# Reading the interface of a holin minibinder

Target, a holin: MKMTDKTYDTLKFIAQIALPAAGTFYFALATIWGLPYGEQIVGTITAADAFLGALLGISTAQHNKEL

Starting binder, 86 residues: SAFIRAAILGIIEMTREIMRPLKKLVKKGKKLRKTRRAVELFIADVNRMIDFVDPSDVDLINRLKELRRELREFLGETERAIAAQN

Computed backbone of the complex, before any changes:
Amino acid sequence: MKMTDKTYDTLKFIAQIALPAAGTFYFALATIWGLPYGEQIVGTITAADAFLGALLGISTAQHNKEL
Amino acid sequence: SAFIRAAILGIIEMTREIMRPLKKLVKKGKKLRKTRRAVELFIADVNRMIDFVDPSDVDLINRLKELRRELREFLGETERAIAAQN
């Protein structure tokens, strides 16, 4: 079984949770240690995450989660 | 899945660990605006995790809600520190 609902859920987790969290952690580390490009890295990850969501056919979470 | 659950638990722990040095910066009155931004980003991450987690996993949801409360408290502390400088 090469792709399942579980595989789709894992990719959804990466796009919606893991990638934004990674950006946040870098921003926090950049703040603590004085690293460059904190906002630029967050913006880049946000853009990559939006692109990945489009490729996976994930509509905006707001529109699909009216509950 | 067990992997997703473990990853979220790891994110919770890492968030708590990274709050410690951020709190030290706030006590020194340093990097307040960037710290506020970081805390806002953390809260957004937690909200996404609460929405993502299976509602039947009450323990994980409660852990996320507790972390969110801690972050909101720290956000208030950071905002008060910003106001004190202006």

The site is a largely hydrophobic helical surface. The binder's first helix runs past target Phe13, Phe25 and Ile32, and its second covers target Ile17, Thr24 and Phe27. The connecting loop meets target Thr31.

All structures and outcomes here are model predictions, and experiments might show something different. Each variant mutates the template, meaning the best binder so far, and is compared with it.

## Ala7 to Tyr, Leu22 to Asp

The modelled interaction gets weaker. In the first helix, Tyr7 keeps target Phe13 and adds Ala18, but Asp22 only grazes target Ile32, where leucine packed. A carboxylate is a poor partner for a hydrocarbon side chain, which may explain the loss.

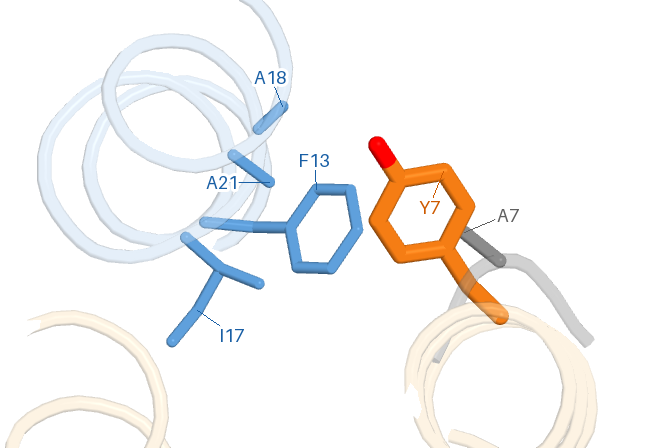
Ala7 to Tyr, with the old side chain gray, the new one orange, and target Phe13, Ile17, Ala18 and Ala21 blue. These views use one predicted model apiece and draw its polar contacts as dashes; the description keeps to bonds found in a majority of the models.

## Ile4 to Leu, Ile8 to Met, Asp45 to His, Phe52 to Gln

The predicted effect is negative. Leu4 holds target Phe13, while Met8 leaves it. In the second helix, His45 gains packing but forfeits aspartate's hydrogen bond to target Thr24. Gln52 hydrogen-bonds to target Gln16 at the expense of Lys12 and Phe13. Any of these trades could be responsible.

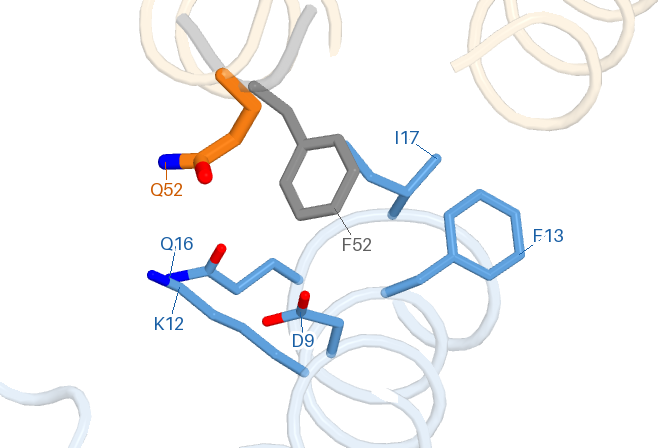
Phe52 to Gln, near target Lys12, Phe13, Gln16 and Ile17.

## Ile8 to Gln, Arg37 to Met, Arg48 to Leu, Phe52 to His

This variant is a predicted loss. Gln8 and Met37 retain target Phe13 and Phe27, respectively, and Leu48 remains marginal. His52 keeps target Phe13 and Ile17 but drops Lys12. Two more polar side chains now face the target's Phe13, probably a poorer match.

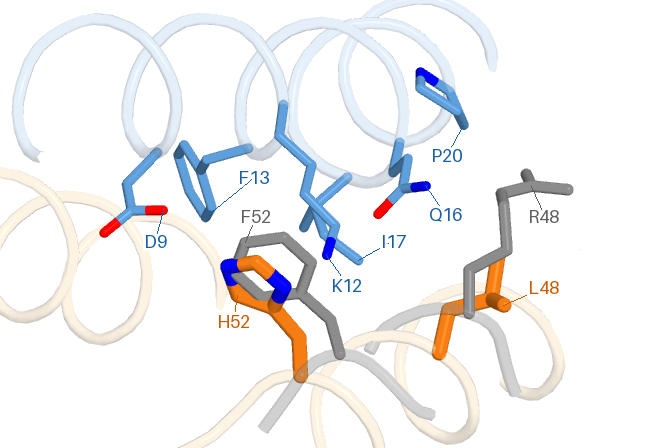
Phe52 to His and Arg48 to Leu, near target Phe13, Gln16 and Ile17.

## Ala7 to Tyr, Leu25 to His, Arg48 to Trp, Phe52 to Arg

The modelled interaction gets much weaker. Tyr7 shifts from target Phe13 to Ile17 and Ala18, His25 stays on target Ile32, and Trp48 hydrogen-bonds to the target's Gln16 backbone. Arg52 loses the ring's packing, so the target's Phe13 is left short of two partners, a plausible cause.

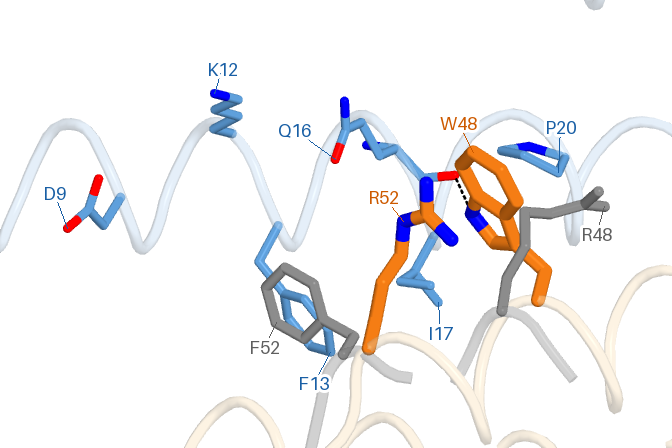
Phe52 to Arg and Arg48 to Trp, beside target Phe13, Gln16 and Ile17.

## Pro21 to Asn, Arg37 to Tyr

The prediction is essentially unchanged, and the template stays. Asn21 takes over proline's contact with target Ile32, and Tyr37 lies against target Phe27 as arginine did. Neighboring contacts reshuffle, but both positions seem tolerant.

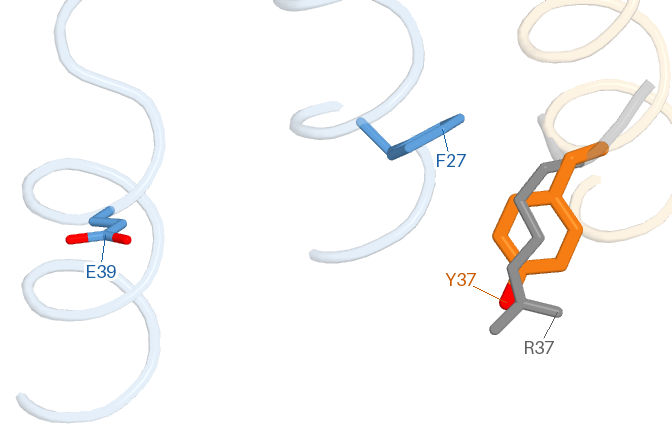
Arg37 to Tyr, with target Phe27 and Glu39.

## Ile11 to Gln, Phe52 to Ile

Predicted binding weakens. Gln11, in the first helix, gives up target Phe25. Ile52 reaches only target Ile17, losing Lys12 and Phe13. Both mutations remove packing against an aromatic ring, so either could matter.

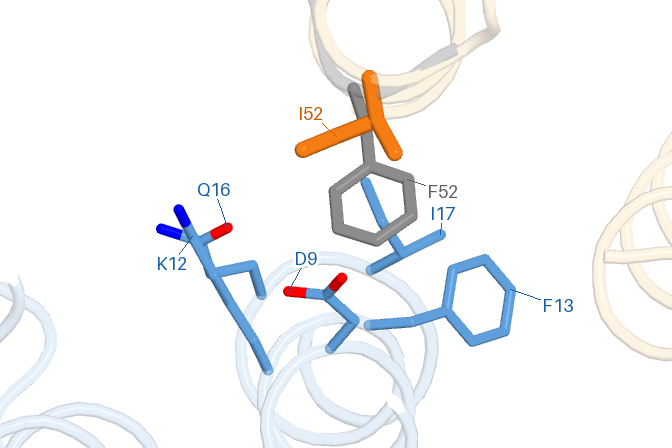
Phe52 to Ile, near target Lys12, Phe13 and Ile17.

## Ile8 to Tyr, Ala38 to Met, Asp51 to His, Phe52 to Leu

The predicted loss is large, and the binder cannot be placed reliably, so there are no new contacts to read. Ile8, Ala38 and Phe52 all sit against the target in the template, unlike Asp51. Crowding at 8 or 38 is one guess.

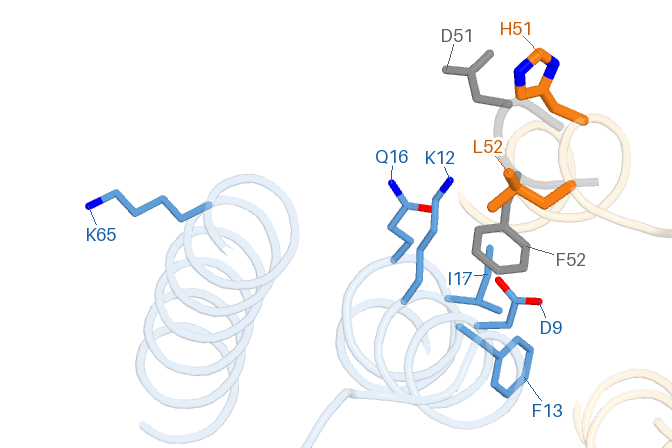
Phe52 to Leu and Asp51 to His, with target Phe13, Ile17 and Lys65.

## Leu22 to Val, Phe52 to Leu

The modelled interaction weakens again. Val22 still meets target Ile32, and Leu52 retains target Lys12, Phe13 and Ile17. The contacts don't explain this, though smaller side chains may bury less surface.

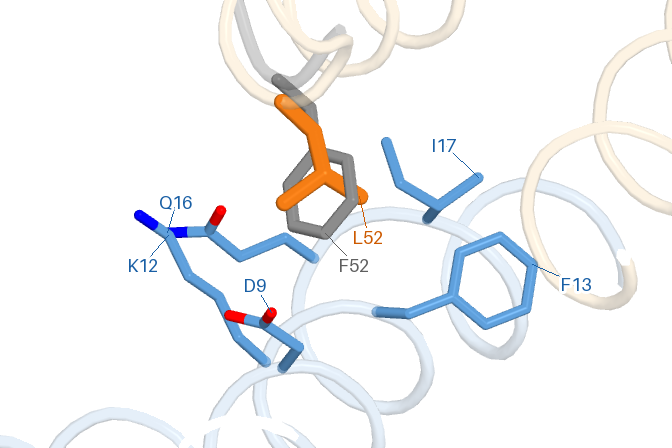
Phe52 to Leu, beside target Lys12, Phe13 and Ile17.

## Lys31 to Tyr, Lys34 to Asn

Here the predicted effect is negative. The binder's loop residue Lys31 packs against target Thr31 and hydrogen-bonds to its backbone, whereas Tyr31 does neither and moves to target Gly34. Asn34 keeps target Thr31 and adds Phe27, making the lost loop anchor the likelier cause.

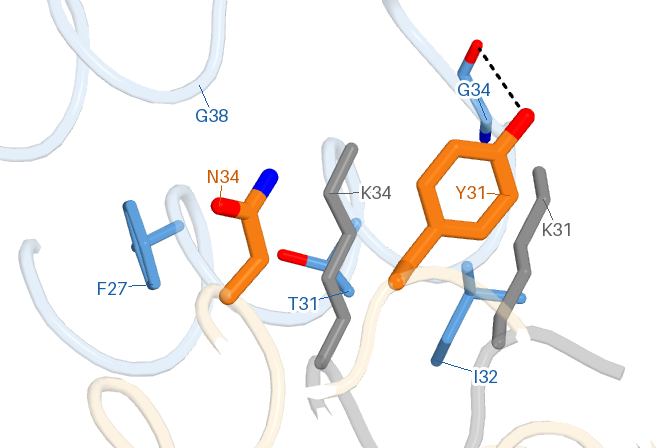
Lys31 to Tyr and Lys34 to Asn, around target Phe27, Thr31 and Gly34.

## Leu22 to Tyr, Arg48 to Leu

Predicted binding falls sharply, and no dependable docking arrangement emerges. Arg48 is only marginally in contact in the template, while Leu22 sits on target Ile32. With aspartate and valine also in losing variants, position 22 may need leucine's particular shape.

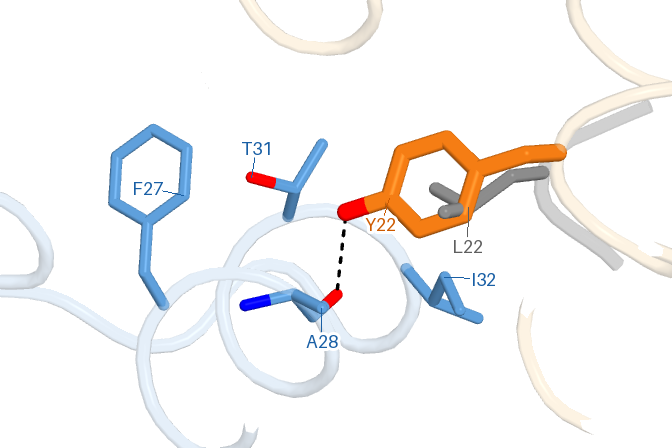
Leu22 to Tyr, near target Thr31 and Ile32.

## Ile18 to Tyr, Arg37 to His

This pair is predicted to be about neutral, so the template stands. Tyr18 keeps target Ala28 and Leu29 while exchanging Ile32 for Phe25, perhaps an even trade. His37 preserves the contact with target Phe27.

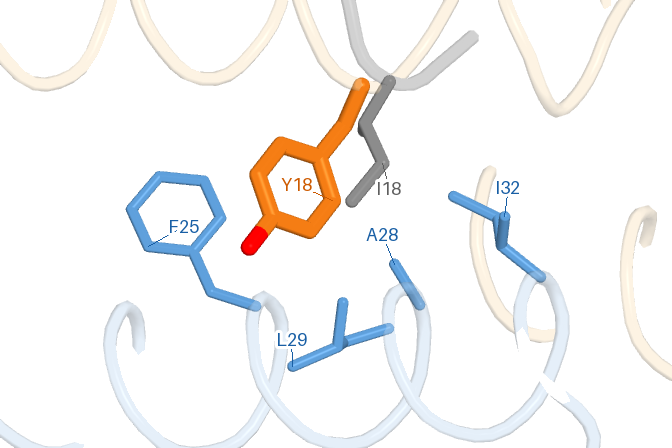
Ile18 to Tyr, among target Phe25, Ala28, Leu29 and Ile32.

## Ala38 to Leu, Leu41 to Phe

The result is a predicted loss. Leu38 adds target Thr31 to alanine's partners, Phe27 and Ala28, and Phe41 keeps target Thr24 and Phe27. Binder Asp45 loses target Ala21. Extra bulk at 38 might hold the second helix away, though this pair cannot establish that.

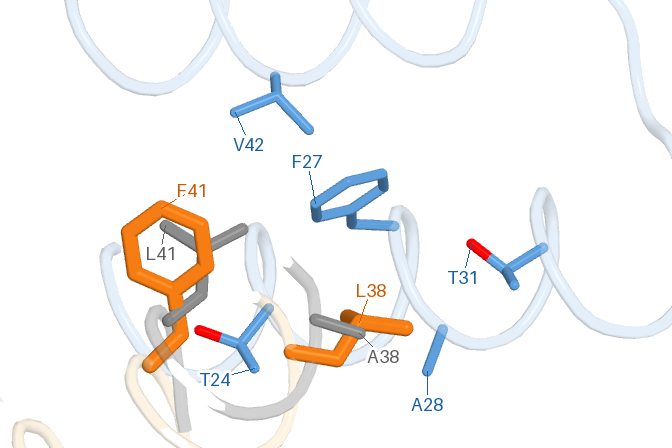
Ala38 to Leu and Leu41 to Phe, facing target Thr24, Phe27, Ala28 and Thr31.

## Pro21 to Val, Leu25 to Ile

The modelled interaction holds level, and neither mutation is kept. Both new side chains touch target Ile32 as before, consistent with swapping one nonpolar residue for another.

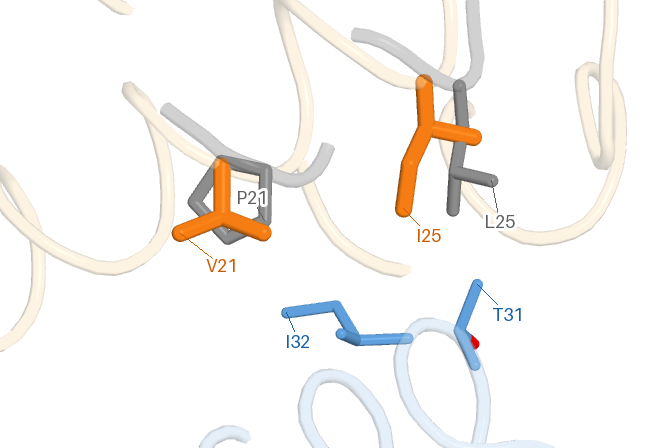
Leu25 to Ile and Pro21 to Val, by target Thr31 and Ile32.

## Ile4 to Tyr, Ala38 to Ser

The predicted effect is positive, and this becomes the template. Tyr4 retains target Phe13, reaches Asp9, and hydrogen-bonds to Thr10's side chain and backbone. A ring tipped with a hydroxyl suits this boundary between nonpolar and polar surface. Ser38 stays small, keeping target Phe27 but losing Ala28. Tyrosine looks like the main contributor, but is not tested alone.

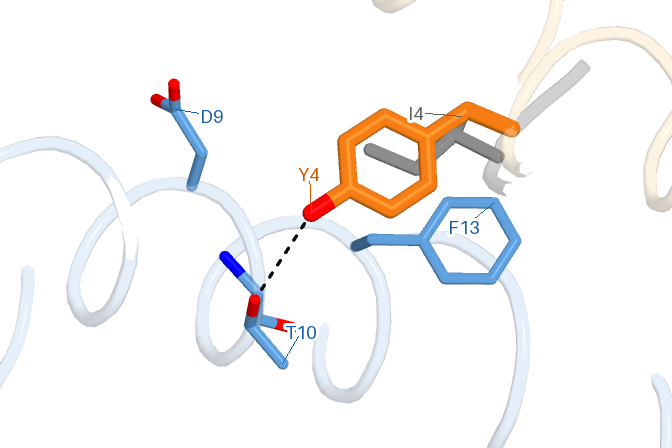
Ile4 to Tyr, with target Asp9, Thr10 and Phe13.

## Leu41 to Phe, Arg48 to Met

The modelled interaction gets stronger, and both mutations carry forward. Phe41 now extends beyond target Thr24 and Phe27 to Val42 and His63. Met48, flexible and uncharged, exchanges arginine's contact with target Pro20 for Gln16, Ile17 and Thr60. Binder Asp45 gains a hydrogen bond to target His63, while Arg37 loses a salt bridge to target Glu39. Since Phe41 earlier appears in a loss, its value may depend on its neighbors.

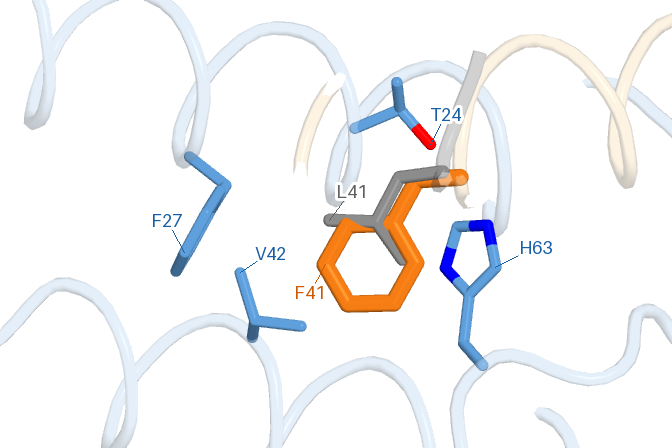
Leu41 to Phe, among target Thr24, Phe27, Val42 and His63.

## Pro21 to Lys, Arg33 to Glu, Lys34 to Asp, Phe42 to Leu

Together these give a predicted gain and a new template. Lys21 keeps target Ile32, Asp34 keeps target Thr31, and Glu33 stays off the interface. Leu42 holds target Thr24 but releases Phe25 and Ala28. Binder Arg37 regains its salt bridge to target Glu39, possibly helped by the charge reversals nearby. With packing reduced, the contacts explain the gain only partly.

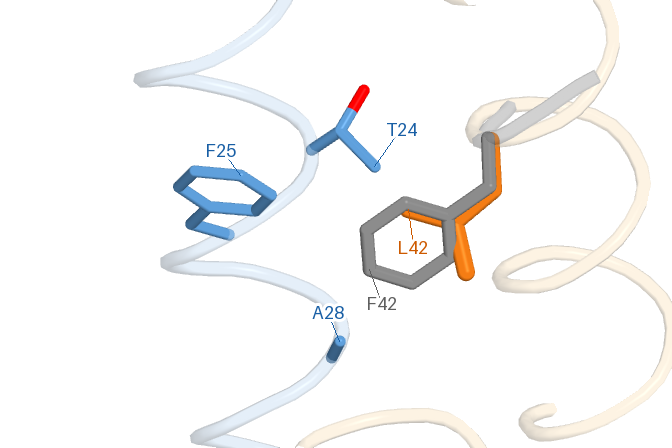
Phe42 to Leu, facing target Thr24, Phe25 and Ala28.

## Ser38 to Asn, Met48 to Gln

Predicted binding gets weaker, so both are dropped. Asn38 keeps serine's packing and adds a hydrogen bond to the target's Ala28 backbone. Gln48 keeps target Gln16 and picks up Ile17, but loses Thr60 and Ala61. The new bond apparently cannot offset the lost packing or the added bulk at 38.

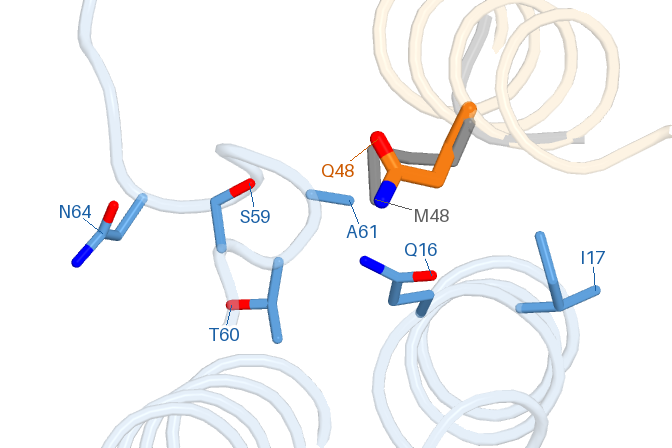
Met48 to Gln, near target Gln16, Ile17, Thr60 and Ala61.

## The resulting binder

The best design carries Tyr4, Lys21, Glu33, Asp34, Ser38, Phe41, Leu42 and Met48. Its interface is modelled confidently, and its predicted interaction is much stronger than the starting binder's.

Final sequence: SAFYRAAILGIIEMTREIMRKLKKLVKKGKKLEDTRRSVEFLIADVNMMIDFVDPSDVDLINRLKELRRELREFLGETERAIAAQN

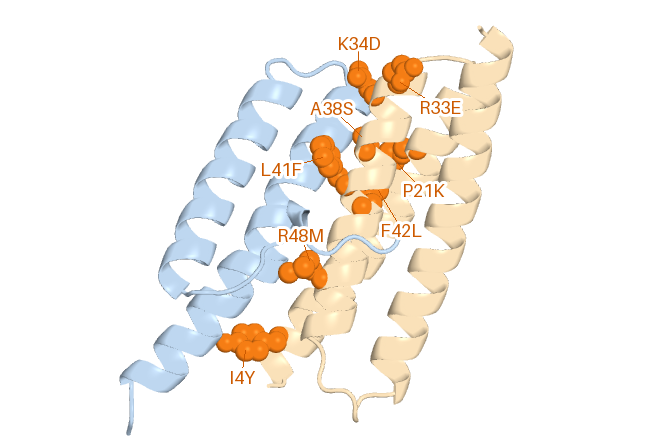
The final complex, with the target pale blue, the binder pale orange, and side chains that differ from the start as orange spheres.

## What this target wants

The predictions favor continuous hydrophobic cover from the binder: Ile8 and Phe52 on target Phe13, Ile11 and Met14 on target Phe25, and Leu22 on target Thr31 and Ile32. In the second helix they favor a small residue at 38, with Phe41 and Met48 extending the packing toward target Val42 and Thr60.

The favored polar contacts are binder Tyr4 with target Thr10, Asp45 with target Thr24, and Arg37 with target Glu39. Lys31 is worth keeping against target Thr31, while positions 18, 21 and 37 tolerate some variety.

Avoid replacing Phe52 or Leu22, going beyond serine's size at 38, or trading nonpolar packing for a lone hydrogen bond. All of these accompany predicted losses, though always alongside other mutations.